The target is a bacterial RNA polymerase sigma factor of the sigma-70 family.

Target sequence: MSERAPQSSSRGDLIPIEQERVVIASLQQGDRASFATLYGWYGELIYRQAILPRLPIPELAEDCLRETFRTALEKIGSFRLENRSIFFWLRRIAVNKAIDTYRRYKRDERLVEAIQQEPGEPMSGTPPQPDRGLEVEDLKRQVGAALESLNARYAKALRLRLLEERGREECAEILGVTVGNFDVILHRATKAFRKVYPP

Starting nanobody, numbered sequentially along the chain: QVQLQESGGGLVQAGGSLRLSCKASGIFISNLQMTWYRQAPGKERELVALIAIGDITVTVDSVKGRFTISRDNVQNTVYLEMNNLKPEDTAVYYCNALRVTTGTQYWGQGTQVTVSS

The predicted pose of the binder on its target:
Amino acid sequence: MSERAPQSSSRGDLIPIEQERVVIASLQQGDRASFATLYGWYGELIYRQAILPRLPIPELAEDCLRETFRTALEKIGSFRLENRSIFFWLRRIAVNKAIDTYRRYKRDERLVEAIQQEPGEPMSGTPPQPDRGLEVEDLKRQVGAALESLNARYAKALRLRLLEERGREECAEILGVTVGNFDVILHRATKAFRKVYPP
Amino acid sequence: QVQLQESGGGLVQAGGSLRLSCKASGIFISNLQMTWYRQAPGKERELVALIAIGDITVTVDSVKGRFTISRDNVQNTVYLEMNNLKPEDTAVYYCNALRVTTGTQYWGQGTQVTVSS
């Protein structure tokens, strides 16, 4: 039975603010390992709520998510957590990037059409009707649950390789696996991530 | 039924060590974020250390270098290793489990730690 969806559409109530404060302080002190925790808390929500509705081109949306968190890491030193979740700050970064990326995409699309001189239907500004949009929420819930229940190492692998930009050998050493096993873990983590954010 | 049970508290002299345990039943901790909190008399409960999915840990500055959080997924137990204890570490210590995707939390009943000078 249960209950109501949270009153906050932000999902900011999922993570106690004092836990955010401790993780943010760790990041501000240079412990970049804690960034994977922040990503694990909010990455899916940012993708679903901030990026995908404004940038429904999968390759661009995935890059936008990475750039959102890269920018957050660069700016975390000046961030001050007050009475609001860090989610809202992340969302603002993501929305701005998604809008800017979409505008560039539409500009480039018009330029290609002009070069080809195709007189057919102009590509309208209509947002794509994602053929898979109706099932994306179900898939994201399934992958999110699977990642949480099965693949804690996947989040760590993604953080080390993608967010901290460590080399393959260093990532493998940190995870306590061979380089070959790290490559397999990273491939599977990336594939699982793409299922949460399908094309 | 989900239960978290803390143990290992007690009375210890300053400079001493204790290891707190939090045994979970009715739920597996391997995919949960686990946190130790403490509450001294007359004070608000405060976070001490957390261990996130992927076993990344964070400790607050006041106990950094002295306290270590860890877990054993086979024993379904979270630990707080407390070294070089000080009188200001005196508090009831609580174990907390969080399922990040839903926000659901579970709390233990707490274990008393008393550090005498």
């Amino acid at each position: 039975m249960s209950e109501r969806a949270p009153q906050s559409s932000s999902r900011g109530d999922l993570i106690p603010i004092e836990q955010e404060r401790v993780v943010i302080a760790s990041l501000q002190q240079g412990d970049r390992a804690s960034f994977a925790t922040l990503y694990g808390w909010y990455g899916e929500l940012i993708y679903r709520q901030a990026i995908l509705p404004r940038l429904p081109i999968p390759e661009l949306a995935e890059d936008c998510l990475r750039e959102t968190f890269r920018t957050a890491l660069e700016k975390i030193g000046s961030f001050r957590l007050e009475n609001r979740s860090i989610f809202f700050w992340l969302r603002r970064i993501a929305v701005n990037k998604a809008i800017d990326t979409y505008r560039r995409y539409k500009r480039d699309e018009r330029l290609v059409e002009a070069i080809q001189q195709e007189p057919g239907e102009p590509m309208s500004g209509t947002p794509p009707q994602p053929d898979r949009g109706l099932e994306v929420e179900d898939l994201k819930r399934q992958v999110g649950a699977a990642l949480e229940s099965l693949n804690a190492r996947y989040a760590k692998a993604l953080r080390l390789r993608l967010l901290e930009e460590r080399g393959r050998e260093e990532c493998a050493e940190i995870l306590g696996v061979t380089v070959g096993n790290f490559d397999v873990i990273l491939h599977r983590a990336t594939k699982a991530f793409r299922k949460v954010y399908p094309p | 039924q989900v239960q978290l049970q803390e143990s290992g508290g007690g009375l210890v002299q300053a400079g001493g060590s204790l290891r707190l345990s939090c045994k979970a039943s009715g739920i597996f901790i391997s995919n949960l974020q686990m946190t130790w909190y403490r509450q001294a008399p007359g004070k608000e409960r405060e976070l001490v250390a957390l261990i996130a999915i992927g076993d990344i840990t964070v400790t607050v500055d006041s106990v950094k270098g002295r306290f270590t959080i860890s877990r054993d997924n086979v024993q379904n137990t979270v630990y707080l290793e407390m070294n070089n204890l000080k009188p200001e570490d005196t508090a009831v210590y609580y174990c907390n489990a969080l399922r990040v995707t839903t926000g659901t939390q579970y709390w233990g009943q707490g274990t008393q730690v008393t550090v005498s000078s």

All structures and binding outcomes here were predicted by computer, and none was measured in an experiment.

The first step was I56N+V100W. In the binder's CDR2, Ile56 had rested against target Ala33 and Arg159, while Val100 in CDR3 had lain against target Ile15 and Trp41. Predicted binding was weaker, and the variant could not be placed reliably. Tryptophan may have been too large for the valine's hydrophobic niche, but either replacement could have been responsible.

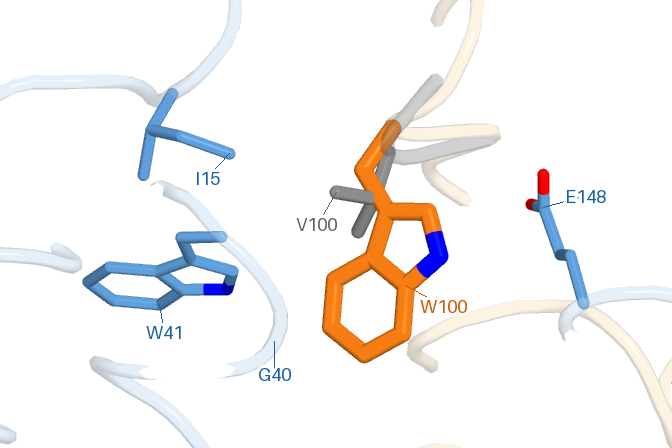
V100W overlaid on the parent pose near target Ile15, Gly40, Trp41 and Glu148, with the old side chain gray, the new one orange and target residues blue. These views use one predicted model apiece and draw its polar contacts as dashes; the discussion ignores those that don't recur across predictions.

L98M+Q105Y altered CDR3, where Leu98 had leaned on target Pro16 and Gln105 had grazed the same proline. The pair ranked lower and gave no dependable binding geometry. Flexible methionine may have fitted the proline ring less well than leucine, or the tyrosine may have lacked room.

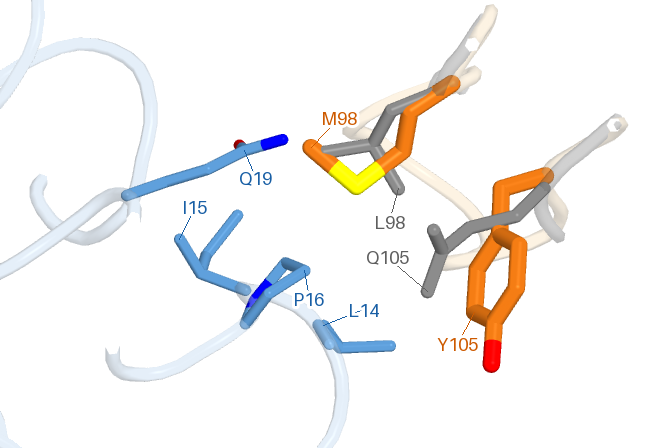
L98M+Q105Y overlaid on the parent pose near target Leu14, Ile15, Pro16 and Gln19.

Next came I56F+Q105R, replacing the isoleucine beside target Ala33 and Arg159 and the glutamine at the edge of target Pro16. This was predicted to destabilize the complex. With the pose uncertain, the effect of the aromatic ring could not be separated from that of the added charge.

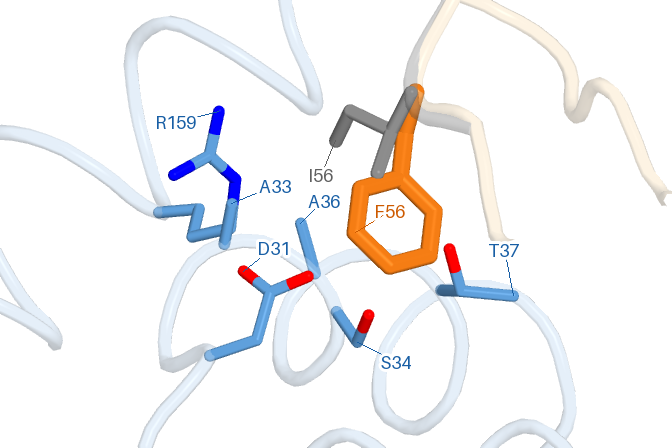
I56F overlaid on the parent pose near target Asp31, Ala33, Ser34, Ala36, Thr37 and Arg159.

Q33M+R99N involved CDR1 and CDR3. Binder Gln33 had hydrogen-bonded to target Gln19 and Trp41 and rested against the tryptophan, whereas Arg99 had only brushed target Glu148. The variant ranked lower, with no trustworthy pose. Methionine cannot reproduce an amide's hydrogen bonds, a plausible cost, although a positive charge was removed as well.

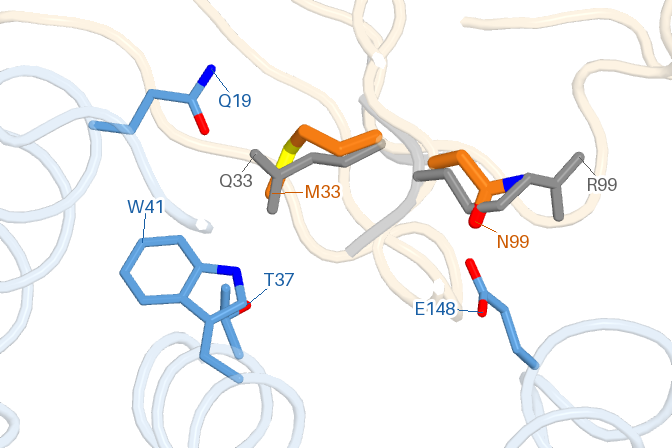
Q33M+R99N overlaid on the parent pose near target Gln19, Thr37, Trp41 and Glu148.

In L98F+G103N, the CDR3 leucine against target Pro16 was replaced along with a glycine that had skimmed target Leu14. Predicted binding weakened, and no clear arrangement emerged. Phenylalanine might have crowded the proline, or losing glycine might have restricted the loop.

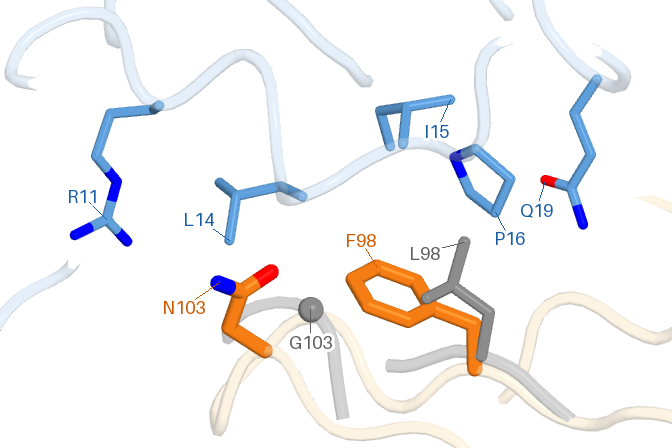
L98F+G103N overlaid on the parent pose near target Arg11, Leu14, Ile15, Pro16 and Gln19.

N96H changed a residue at the base of CDR3 that had made slight contact with target Gln19. The ranking was essentially unchanged, and the parent sequence was kept. The pose shifted, but histidine still only grazed Gln19, suggesting that the larger polar side chain added little.

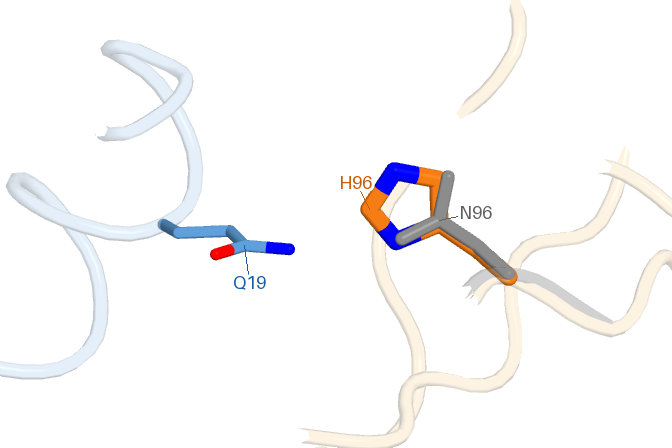
N96H beside target Gln19, with the parent overlaid on the new pose.

L50W+A52L enlarged CDR2 residues: Leu50 had lightly touched target Gln19 and Val23, and Ala52 had sat against target Thr37. The step was predicted to destabilize the complex and left the binder's position unresolved. Both residues faced target helices, where there may have been too little space for the added bulk.

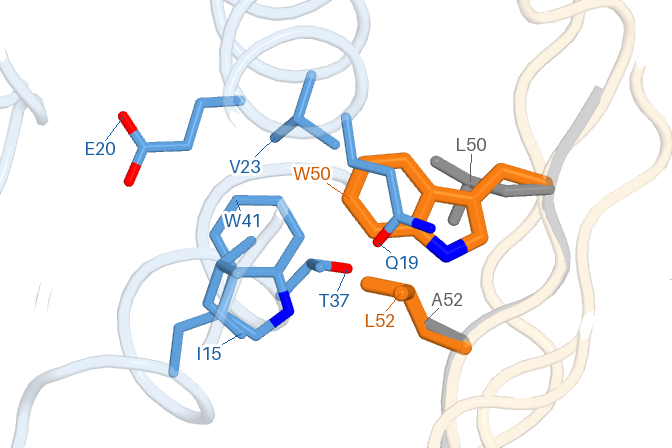
L50W+A52L overlaid on the parent pose near target Ile15, Gln19, Glu20, Val23, Thr37 and Trp41.

R99K replaced the CDR3 arginine that had brushed target Glu148. It ranked lower and lost a reliable pose. Since lysine kept the charge, arginine's shape or hydrogen bonding may have mattered, but so faint a contact did not explain the result.

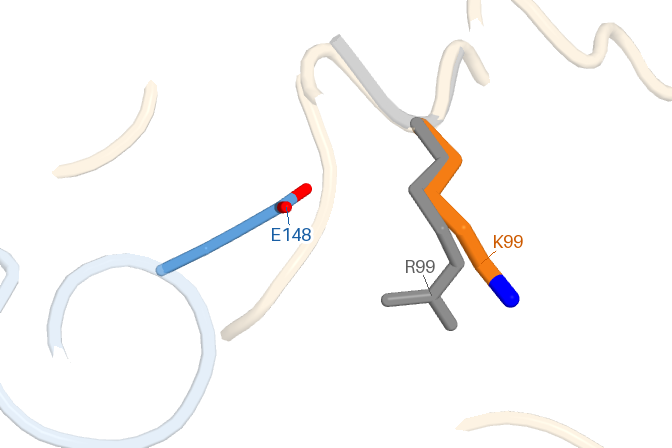
R99K overlaid on the parent pose near target Glu148.

Q33M+V58I combined replacement of the glutamine bonded to target Gln19 and Trp41 with a change to CDR2 Val58, which had lain against target Val22 and Ser26. Predicted binding was weaker, and the geometry was uncertain. Both methionine variants had now fallen behind, consistent with a need for the amide, though neither tested it alone.

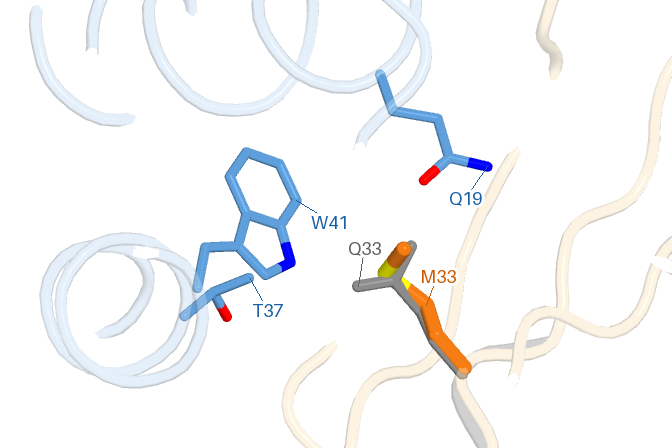
Q33M overlaid on the parent pose near target Gln19, Thr37 and Trp41.

Q33W changed only that glutamine, the hydrogen-bonding partner of target Gln19 and Trp41. The variant ranked lower, again without a convincing placement. This isolated position 33 as sensitive. An indole is much larger than an amide and lacks its acceptor oxygen, so it probably could not serve the same partners.

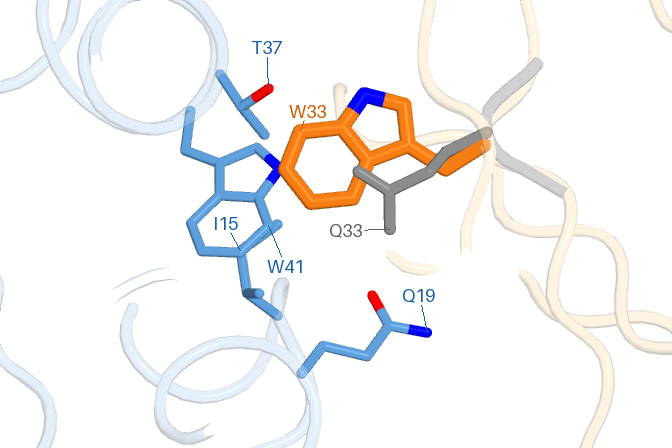
Q33W overlaid on the parent pose near target Ile15, Gln19, Thr37 and Trp41.

G54I+V100K replaced a CDR2 glycine that had no consistent target contact and the valine against target Ile15 and Trp41. The predicted complex was destabilized, with no well-defined pose. Lysine likely suited that hydrophobic patch poorly, though branched isoleucine could also have strained CDR2.

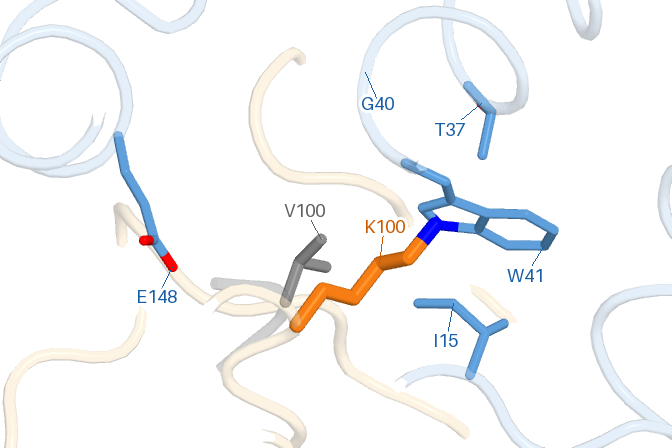
V100K overlaid on the parent pose near target Ile15, Thr37, Gly40, Trp41 and Glu148.

G54A+R99F paired the same uninvolved glycine with the arginine near target Glu148. Predicted binding was weaker and the placement unreliable. Because even lysine had ranked lower at position 99, losing arginine may have been enough, leaving alanine's effect unknown.

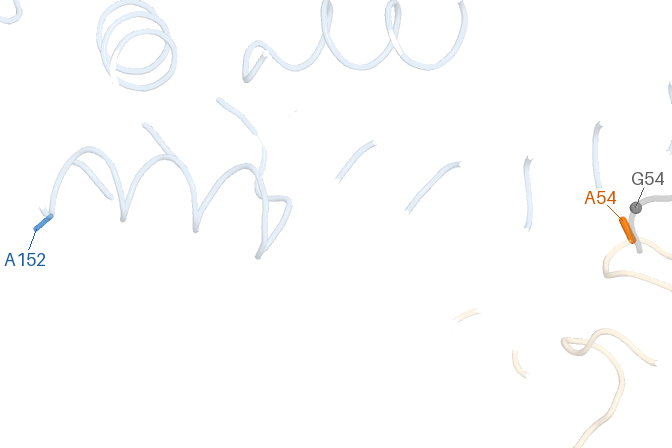
G54A shown with target Ala152.

T101S+T104I changed CDR3 threonines. Thr101 had grazed target Leu14 and Glu148, and Thr104 had made no persistent contact. Predicted binding was far stronger, and this variant became the parent sequence. Ser101 kept only a light touch on Leu14, while Ile104 settled against target Ala5. The new hydrophobic contact or a less constrained loop could have helped, and this step could not distinguish them.

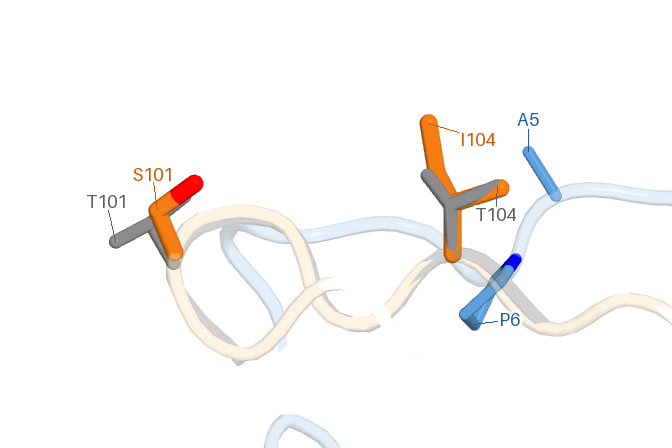
T101S+T104I with target Ala5 and Pro6, the parent overlaid on the new pose.

I104G then removed the side chain resting on target Ala5. The variant ranked about level with the parent sequence, which retained Ile104. Glycine made no lasting contact, so the Ala5 interaction appeared dispensable. The preceding gain more likely came from Ser101 or from losing Thr104.

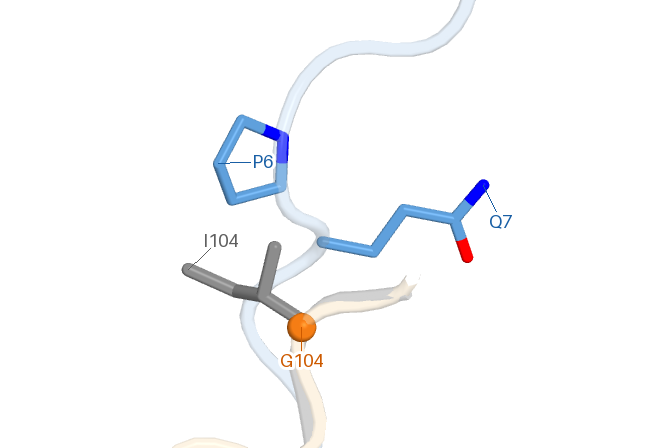
I104G with target Pro6 and Gln7, the parent overlaid on the new pose.

S101G trimmed the serine that had skimmed target Leu14. This was predicted to stabilize the complex greatly and was carried forward. Gly101 itself only brushed target Asp13. Elsewhere, binder Leu50 closed against target Val23 and binder Gly103 formed a backbone-to-backbone hydrogen bond with target Gly12, while binder Thr35 lost its bond to target Gln19. Glycine's small size and flexibility probably let CDR3 adjust and the surrounding interface seat better.

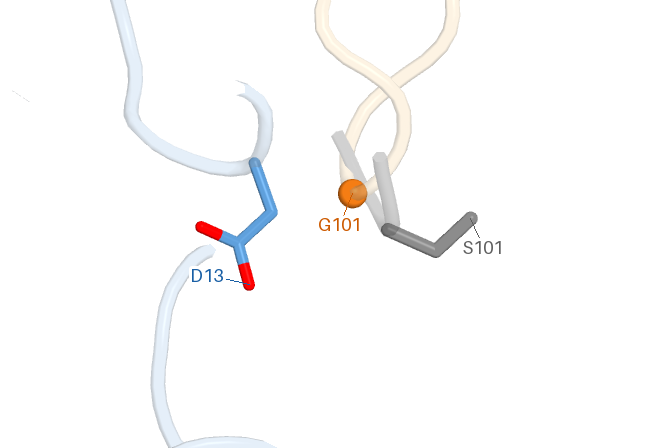
S101G beside target Asp13.

G54E+I56H altered CDR2, where Gly54 still lacked a regular partner and Ile56 lay against target Ala33. The pair ranked higher and became the parent sequence. Glu54 hydrogen-bonded to the side chain and backbone of target Thr37. His56 rested against target Ala33 and Ser34 and hydrogen-bonded to target Asp31 and Ser34, including the serine's backbone. These polar groups seemed to suit the start of the target helix, with histidine supplying both a flat surface and hydrogen bonds that isoleucine could not make. Neither replacement was tested separately.

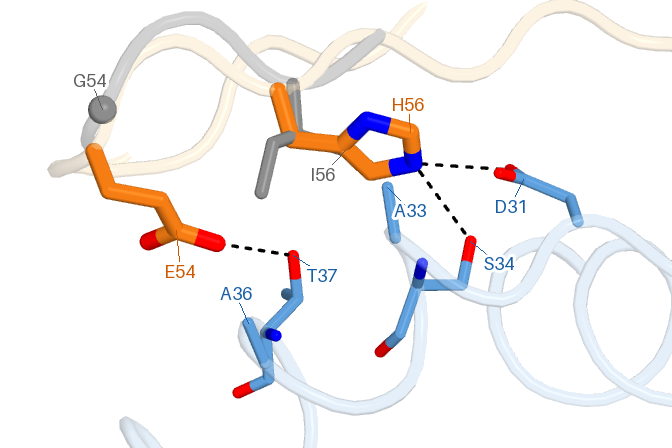
G54E+I56H with target Asp31, Ala33, Ser34, Ala36 and Thr37.

The best design overall carried G54E+I56H+T101G+T104I. It ranked far higher than the starting nanobody and had a confidently predicted interface.

Final sequence: QVQLQESGGGLVQAGGSLRLSCKASGIFISNLQMTWYRQAPGKERELVALIAIEDHTVTVDSVKGRFTISRDNVQNTVYLEMNNLKPEDTAVYYCNALRVGTGIQYWGQGTQVTVSS

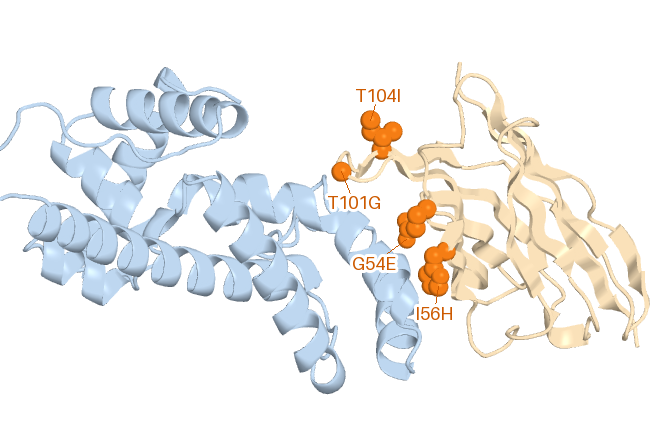
The whole final complex, with the target pale blue, the binder pale orange and side chains that differ from the start as orange spheres.

The predictions favored a binder that surrounded target Gln19 with polar partners and covered the neighboring hydrophobic surface with aliphatic side chains. Binder Gln33, framework Tyr37 and Asn96 hydrogen-bonded to Gln19, with Gln33 also engaging target Trp41. In CDR3, Leu98 and Val100 covered target Ile15, Pro16 and Trp41. Framework Leu47, with CDR2 Leu50 and Val58, lined the target helix from Gln19 to Ser26, and small Ala52 fitted against target Thr37. Several of these roles were inferred from contacts without an isolating replacement.

Beyond that core, the predictions favored glycine at binder position 101 and the Glu54 and His56 pair facing target Asp31, Ser34 and Thr37. Position 104 accepted isoleucine or glycine about equally. They argued most directly against tryptophan at 33 and lysine at 99, making Gln33 and Arg99 worth keeping. More tentatively, since the evidence came from paired replacements, they disfavored methionine at 33 or 98, extra bulk at 50, 52, 98 or 100, and a positive charge at 100.